Designing a minibinder against a sugar ABC transporter substrate-binding protein

The target was a sugar ABC transporter substrate-binding protein from Pseudomonadota.

Target sequence: MKRCIKVFSVLTAISAAYAAPAMAREYPVGGPVQAHDMEIAANYLIGVDMAPMTKDMAMGTDTIHLETDVHATADNPWGFPDGAWVPYIGVDYTLTKKGSSWKNEGVLHAMTAKDGAHYANNVKMDGPGTYTVVFRYSSPETNGFLHHTDKETGTPGFWAPFTESFTFNYPQK

Starting binder sequence: MSDSGDYRYRTARKEFEFDLRDPNNRDMLERVINFYGRRGWRVLELEWLPDDQLVVTFLRRRLVPRR

Backbone model:
């Protein structure tokens, strides 16, 4: 019980025990890897709430907050500062479980948290196991992000859609 | 920022839990620390838990004007 507090109420208040592991603890999914003048990592959390609500947000047991962090490298050709979050990326995910025909597919949404902007969603898992996630990234310019093309101020376009694949255990033992 | 203004730090924390029994997690540890380090995050604390779990707490500070 990681918690000094006997928190909370009444007979009542102290118990951060079952809440403590959910306090924004991040678990690795994969990366960091470099690709396309970006550095890409993925992780999950449990117990994240978001607003506004969308229909594709999973709820209930066996739900994780699956996220990917995508940041420009120092030498990116688009004028982003070193380490800047890259906006307007479209991100799809496909989750599969080792030894099962189970599959879950969906999209990640751009959002922000106290630690910065990222792409994530709450997604349903299929109980304990070894999972593979494939993220498919589509470029900012295909999602409405313009870039200059004139001789003096232009940048190259972004990249063709690509994937990154990671294998991880859920829940982390 | 004004030289005559009062300033204070705004802080943020994030905690990562690595399963050091998992070779993938062991291989990722240094890379994750460096990934967040390049983005201004410093390791504040390491906590070893049972079953070879390692919790890394990152801290990031930024200077903001005092209101």

All structures and binding outcomes here were predicted by computation rather than measured.

The first mutant, Asn25→His/Tyr36→Glu, was predicted to strengthen binding and became the parent, the design on which further substitutions were made. In the binder's helix, His25 settled against target Pro28, which asparagine had only grazed. Glu36 gave up the tyrosine's hydrogen bond to target Asp69. Better packing may have outweighed that loss, but neither substitution was tested alone.

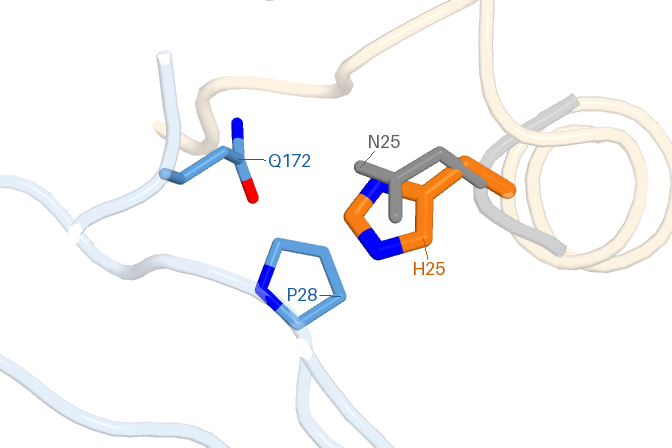
Asn25→His beside target Pro28 and Gln172, with the old side chain gray, the new one orange and target residues blue. Dashes in these pictures mark polar contacts in a single prediction; only those that persist from model to model count as bonds in the text.

Lys14→Glu/Arg38→Lys/Val55→His/Arg60→Glu brought a large predicted loss. Lys14, on the binder's first strand, had formed a salt bridge with target Asp115, whereas glutamate put a negative charge near both Asp115 and target Glu26. Repulsion was a plausible cause, since Lys38 kept the salt bridge to target Glu39 and His55 added a hydrogen bond to target Arg25.

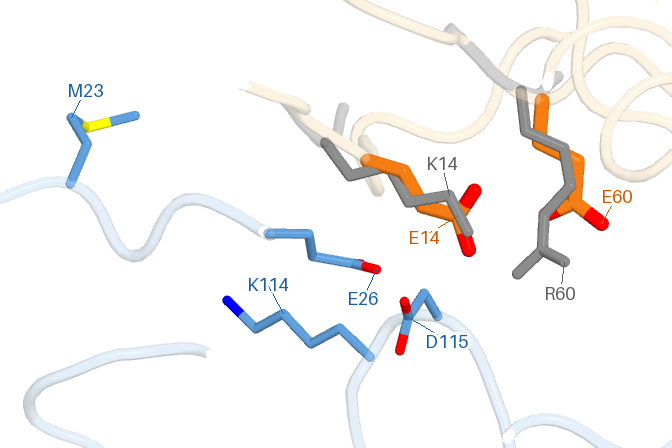
Lys14→Glu/Arg60→Glu with target Glu26, Lys114 and Asp115.

With Arg13→Trp/Arg21→Gln, predicted affinity decreased sharply, and the binder could not be placed reliably. In the parent, Arg13 had only brushed target Met23, while loop residue Arg21 had hydrogen-bonded to the backbone of target Lys173. Either tryptophan's bulk or glutamine's shorter reach could have mattered.

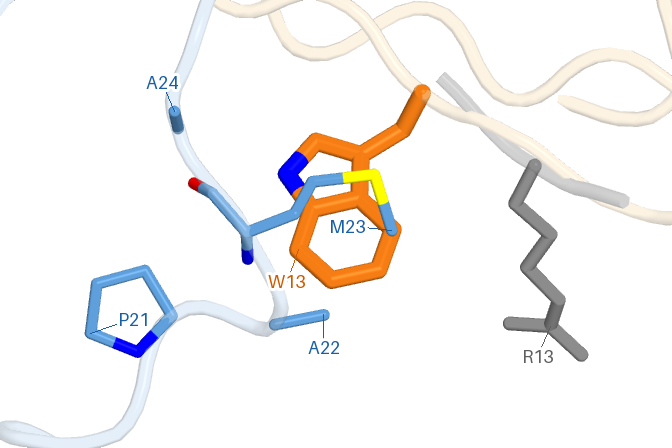
Arg13→Trp laid onto the parent's pose, near target Ala22, Met23 and Ala24.

Arg13→His/Phe18→Leu was predicted to weaken binding greatly, leaving no dependable model of the complex. The binder's Phe18 had rested on target Pro28. Aromatic rings stack well against proline, and leucine may have covered it less well, although the change at position 13 could also have been responsible.

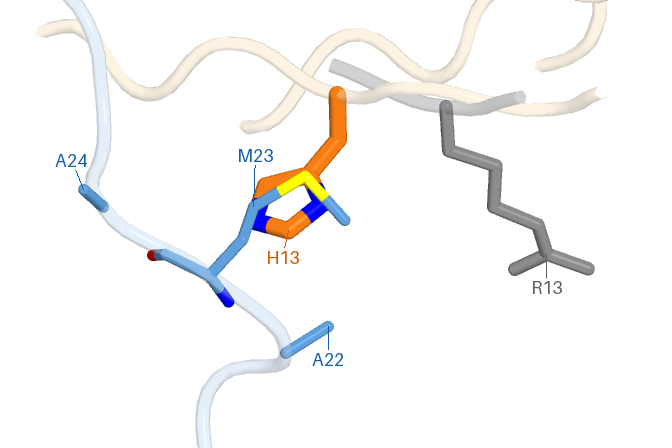
Arg13→His overlaid on the parent's pose, beside target Ala22, Met23 and Ala24.

Lys14→Val/Glu17→Asp produced a large predicted loss and an uncertain binding position. The binder's Glu17 had lain against target Arg25 and Tyr27, formed a salt bridge with that arginine, and used its backbone to hydrogen-bond to target Glu26 and Gln172. Aspartate kept the charge but was perhaps too short, while valine removed the charge facing target Asp115.

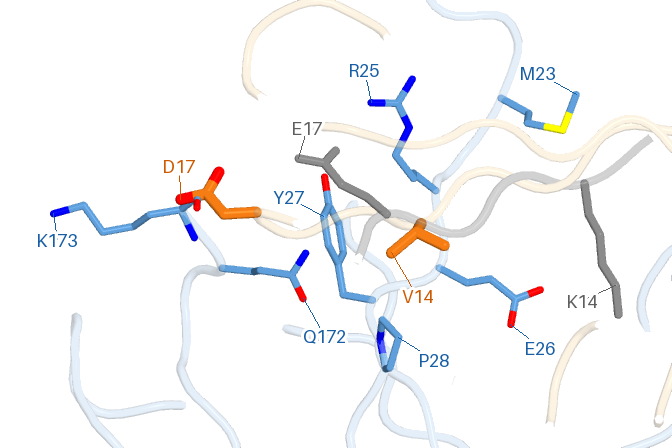
Lys14→Val/Glu17→Asp on the parent's pose, with target Arg25, Glu26 and Tyr27.

For Asp19→His/Met28→Val, predicted affinity fell steeply. His19 kept contact with target Gln172 and gained a hydrogen bond to the backbone of Lys173, but the binder's Glu17 and Arg21 lost their bonds to that same stretch. In the helix, Met28 had covered target Pro28 and Gly30, whereas the shorter valine scarcely reached Gly31.

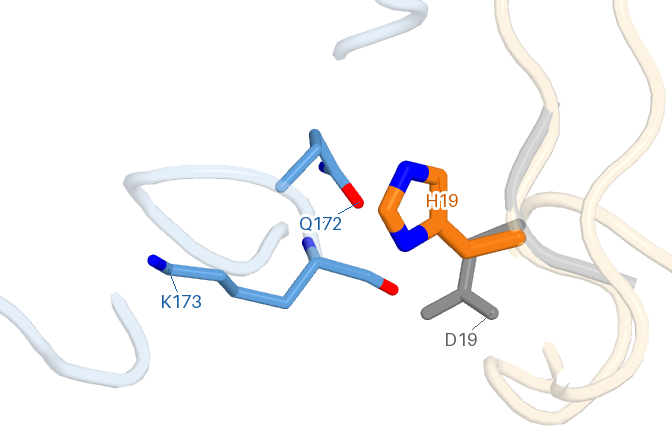
Asp19→His beside target Gln172 and Lys173.

Lys14→Val/Phe16→Arg/Arg31→Tyr/Arg60→Lys was predicted to weaken binding severely, and no convincing complex emerged. On the binder, Phe16 had leaned on target Glu26 and Asn43, and Arg31 had hydrogen-bonded to the backbone of target Pro32. Putting a charge at a packing position may have compounded the removal of Lys14.

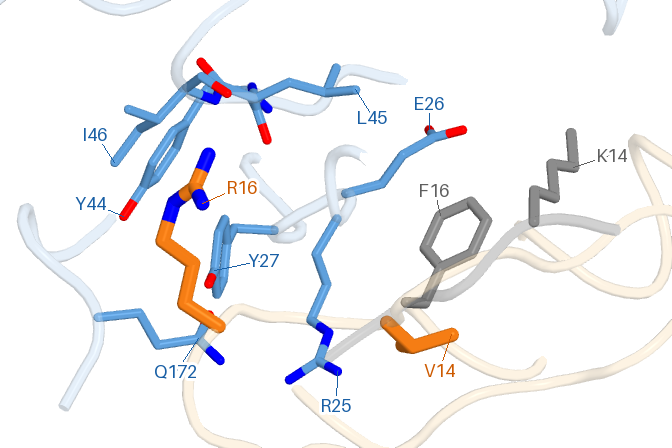
Lys14→Val/Phe16→Arg laid onto the parent's pose, with target Arg25, Glu26, Tyr27 and Tyr44.

Arg13→Leu/Phe16→Lys/Glu17→Asp/Asp19→Glu also gave a large predicted loss, with the binder's placement unresolved. All the substitutions lay in its first strand, which had paired with the target backbone at Glu26. A charge at position 16 and a shorter side chain at 17 may have unsettled that pairing.

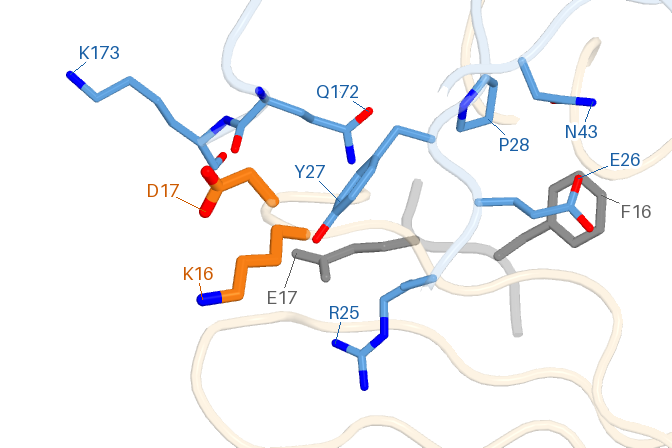
Phe16→Lys/Glu17→Asp on the parent's pose, near target Arg25, Glu26, Pro28 and Asn43.

Glu15→Tyr/Phe16→Met/Arg21→Asn/Asp22→Ala decreased predicted affinity. Tyr15 preserved the backbone hydrogen bond to target Glu26 but lost the salt bridge to target Arg25, and Asn21 let go of target Lys173. Met16 traded contact with target Asn43 for Pro28. The missing polar contacts offered a likely explanation.

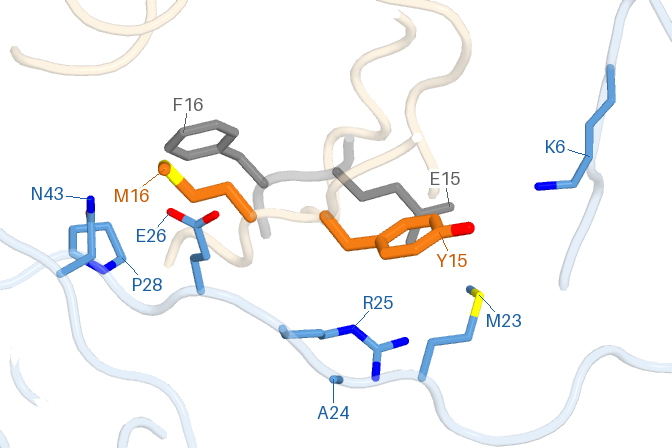
Glu15→Tyr/Phe16→Met with target Met23, Arg25, Glu26 and Pro28.

Glu15→Thr/Asp19→Leu/Arg21→Leu/Arg38→Tyr led to a heavy predicted loss and no trustworthy bound structure. The binder's Glu15 and Arg38 had formed salt bridges with target Arg25 and Glu39, respectively. Neutral replacements could not supply these, which probably cost both the strand and the helix some grip.

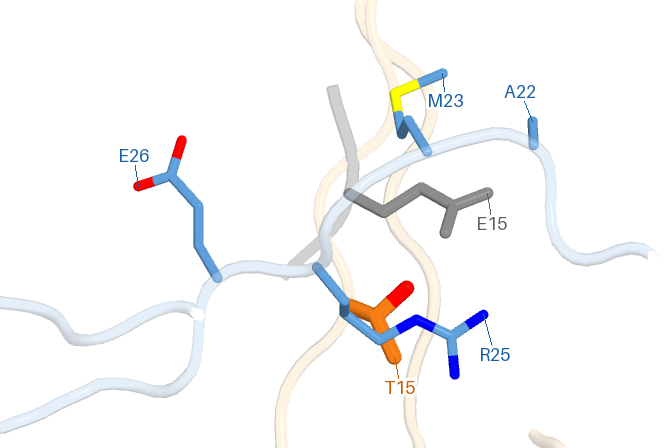
Glu15→Thr overlaid on the parent's pose, beside target Met23, Arg25 and Glu26.

Lys14→Phe/Glu15→Tyr/Phe16→Gly/Met28→Gln was predicted to weaken binding greatly, and its position on the target was uncertain. It removed the charged partners of target Asp115 and Arg25 and made the side chain over target Pro28 polar. Glycine, which offers no side chain and favors strands poorly, may have added to the damage.

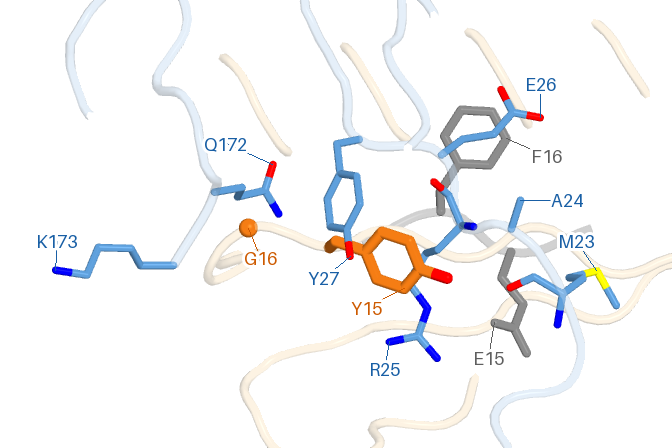
Glu15→Tyr/Phe16→Gly on the parent's pose, with target Arg25, Glu26 and Tyr27.

With Glu17→Asn/Val32→Lys, predicted affinity dropped far below the parent's, and no reliable arrangement was found. Asparagine shortened and neutralized the side chain facing target Arg25. Lysine put a long, charged group where the helix's Val32 had met target Pro32. Either could have spoiled the fit.

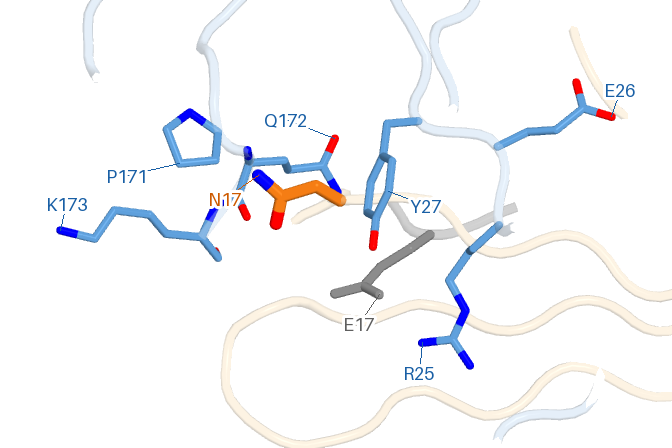
Glu17→Asn laid onto the parent's pose, near target Arg25, Tyr27 and Gln172.

Phe16→Ile/Glu17→Gln/Trp41→Phe/Trp48→Arg brought a predicted gain and became the new parent. Ile16 touched target Glu26 and Pro28 instead of Glu26 and Asn43. Gln17 replaced the salt bridge to target Arg25 with a hydrogen bond and kept glutamate's other contacts, suggesting that length mattered more than charge there. Phe41 stayed against target Asp115, and Arg48 made no lasting contact. Elsewhere, the binder's Lys14 gained a salt bridge to target Glu26, and Arg38 bonded to target Asp82 and the backbone of Ala72. No single substitution could be credited.

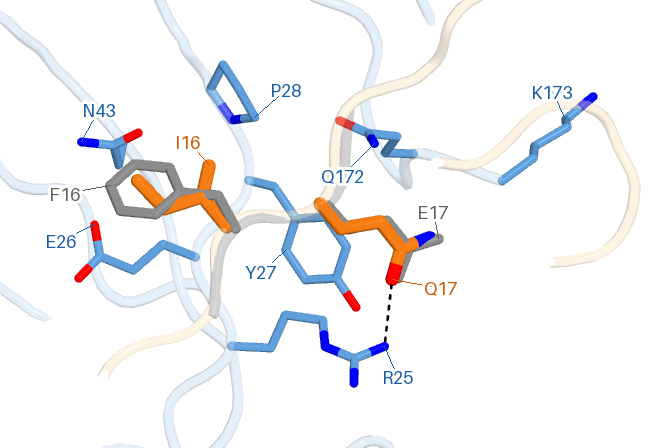
Phe16→Ile/Glu17→Gln with target Arg25, Glu26, Tyr27 and Pro28.

Lys14→Phe/Glu15→Ser caused a large predicted loss, leaving the bound arrangement in doubt. In the parent, Lys14 had paired with target Glu26 and Asp115, and Glu15 with target Arg25. With nothing else changed, this was the clearest sign that at least one of these charged neighbors mattered.

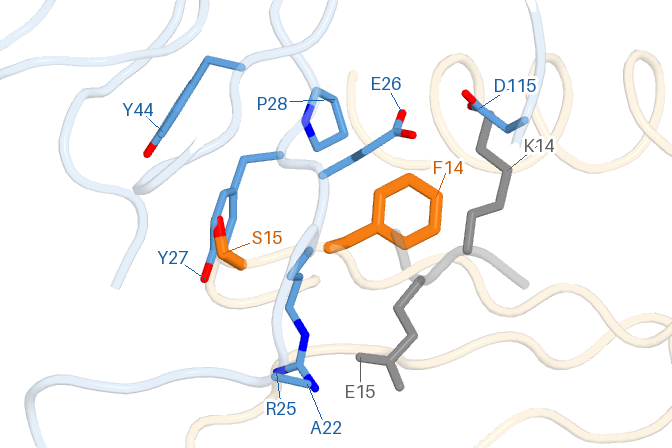
Lys14→Phe/Glu15→Ser on the parent's pose, with target Arg25, Glu26 and Asp115.

Met1→Val/Asp6→Pro/Arg39→Asp/Leu46→Lys was predicted to strengthen binding and was carried forward as the parent. Of these binder positions, only 39 in the helix consistently touched the target, and aspartate stayed against His71 while losing arginine's hydrogen bond to the Asp115 backbone. The binder's Arg38 now rested against target Asp82 but lost its bonds to that residue and Ala72. The contacts did not explain the gain.

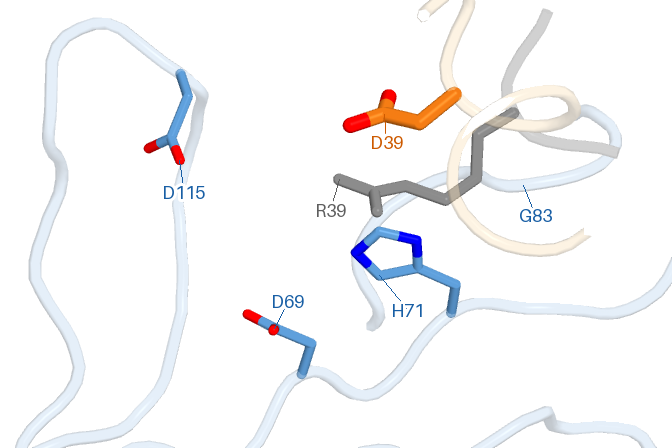
Arg39→Asp among target Asp69, His71, Gly83 and Asp115.

Ile16→Leu/Arg21→Lys left predicted affinity about the same, so the parent stayed. Leu16 held contact with target Glu26 but not Pro28, and Lys21, like the arginine in this parent, only skimmed target Lys173. Both conservative changes appeared to be tolerated.

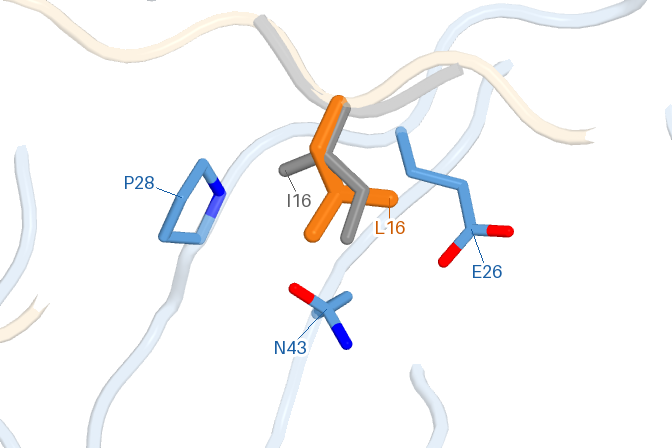
Ile16→Leu beside target Glu26, Pro28 and Asn43.

Val32→Phe/Arg48→Phe made no clear difference to predicted binding and was not kept. Where valine had touched target Pro32, Phe32 also reached Pro28, Gly31, Ala41 and Asn43. Phe48 stayed out of the interface, and the binder's Arg38 regained its salt bridge to target Asp82. Broader contact did not translate into a predicted gain.

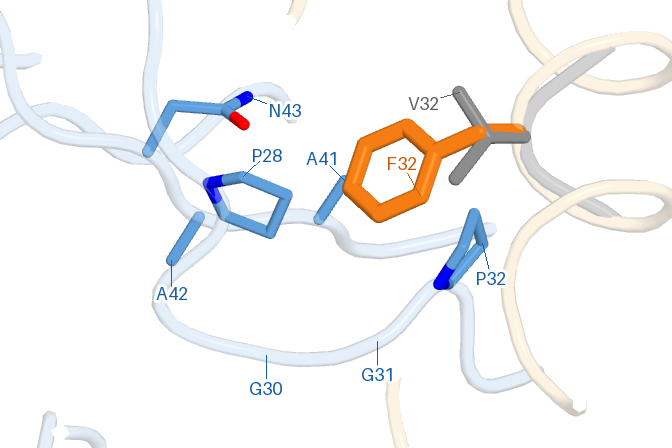
Val32→Phe with target Pro28, Gly31, Pro32, Ala41 and Asn43.

The best design overall combined Asn25→His/Tyr36→Glu, Phe16→Ile/Glu17→Gln/Trp41→Phe/Trp48→Arg and Met1→Val/Asp6→Pro/Arg39→Asp/Leu46→Lys. It showed a large predicted gain over the start, with a confidently modelled interface.

Final binder sequence: VSDSGPYRYRTARKEIQFDLRDPNHRDMLERVINFEGRDGFRVLEKERLPDDQLVVTFLRRRLVPRR

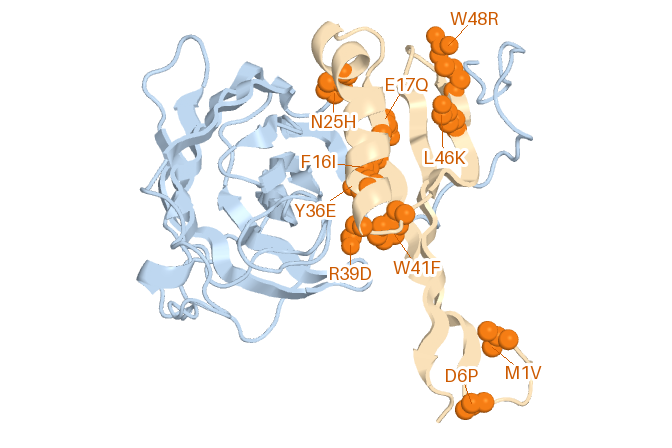
The final complex, with the target pale blue, the binder pale orange and side chains that differ from the start as orange spheres.

Against this target, the predictions favor a binder strand that pairs with the backbone of target Glu26. Along it, they favor a positive residue at 14 for target Asp115, a negative one at 15 for target Arg25, a hydrophobic one such as isoleucine or leucine at 16, and the reach of glutamine or glutamate at 17. The best design also covered target Pro28 with Phe18, His25 and Met28, and target Pro32 with Arg31, Val32 and the never-varied Phe35, while a positive side chain at 38 met target Glu39.

The predictions argue against removing the charges at binder positions 14 and 15, placing a positive residue or glycine at 16, shortening 17, or shrinking the side chains over target Pro28. Every mutant that replaced the binder's Arg13 also fared badly, despite that residue's slight contact. Because substitutions always came in groups, each of these preferences remains an inference.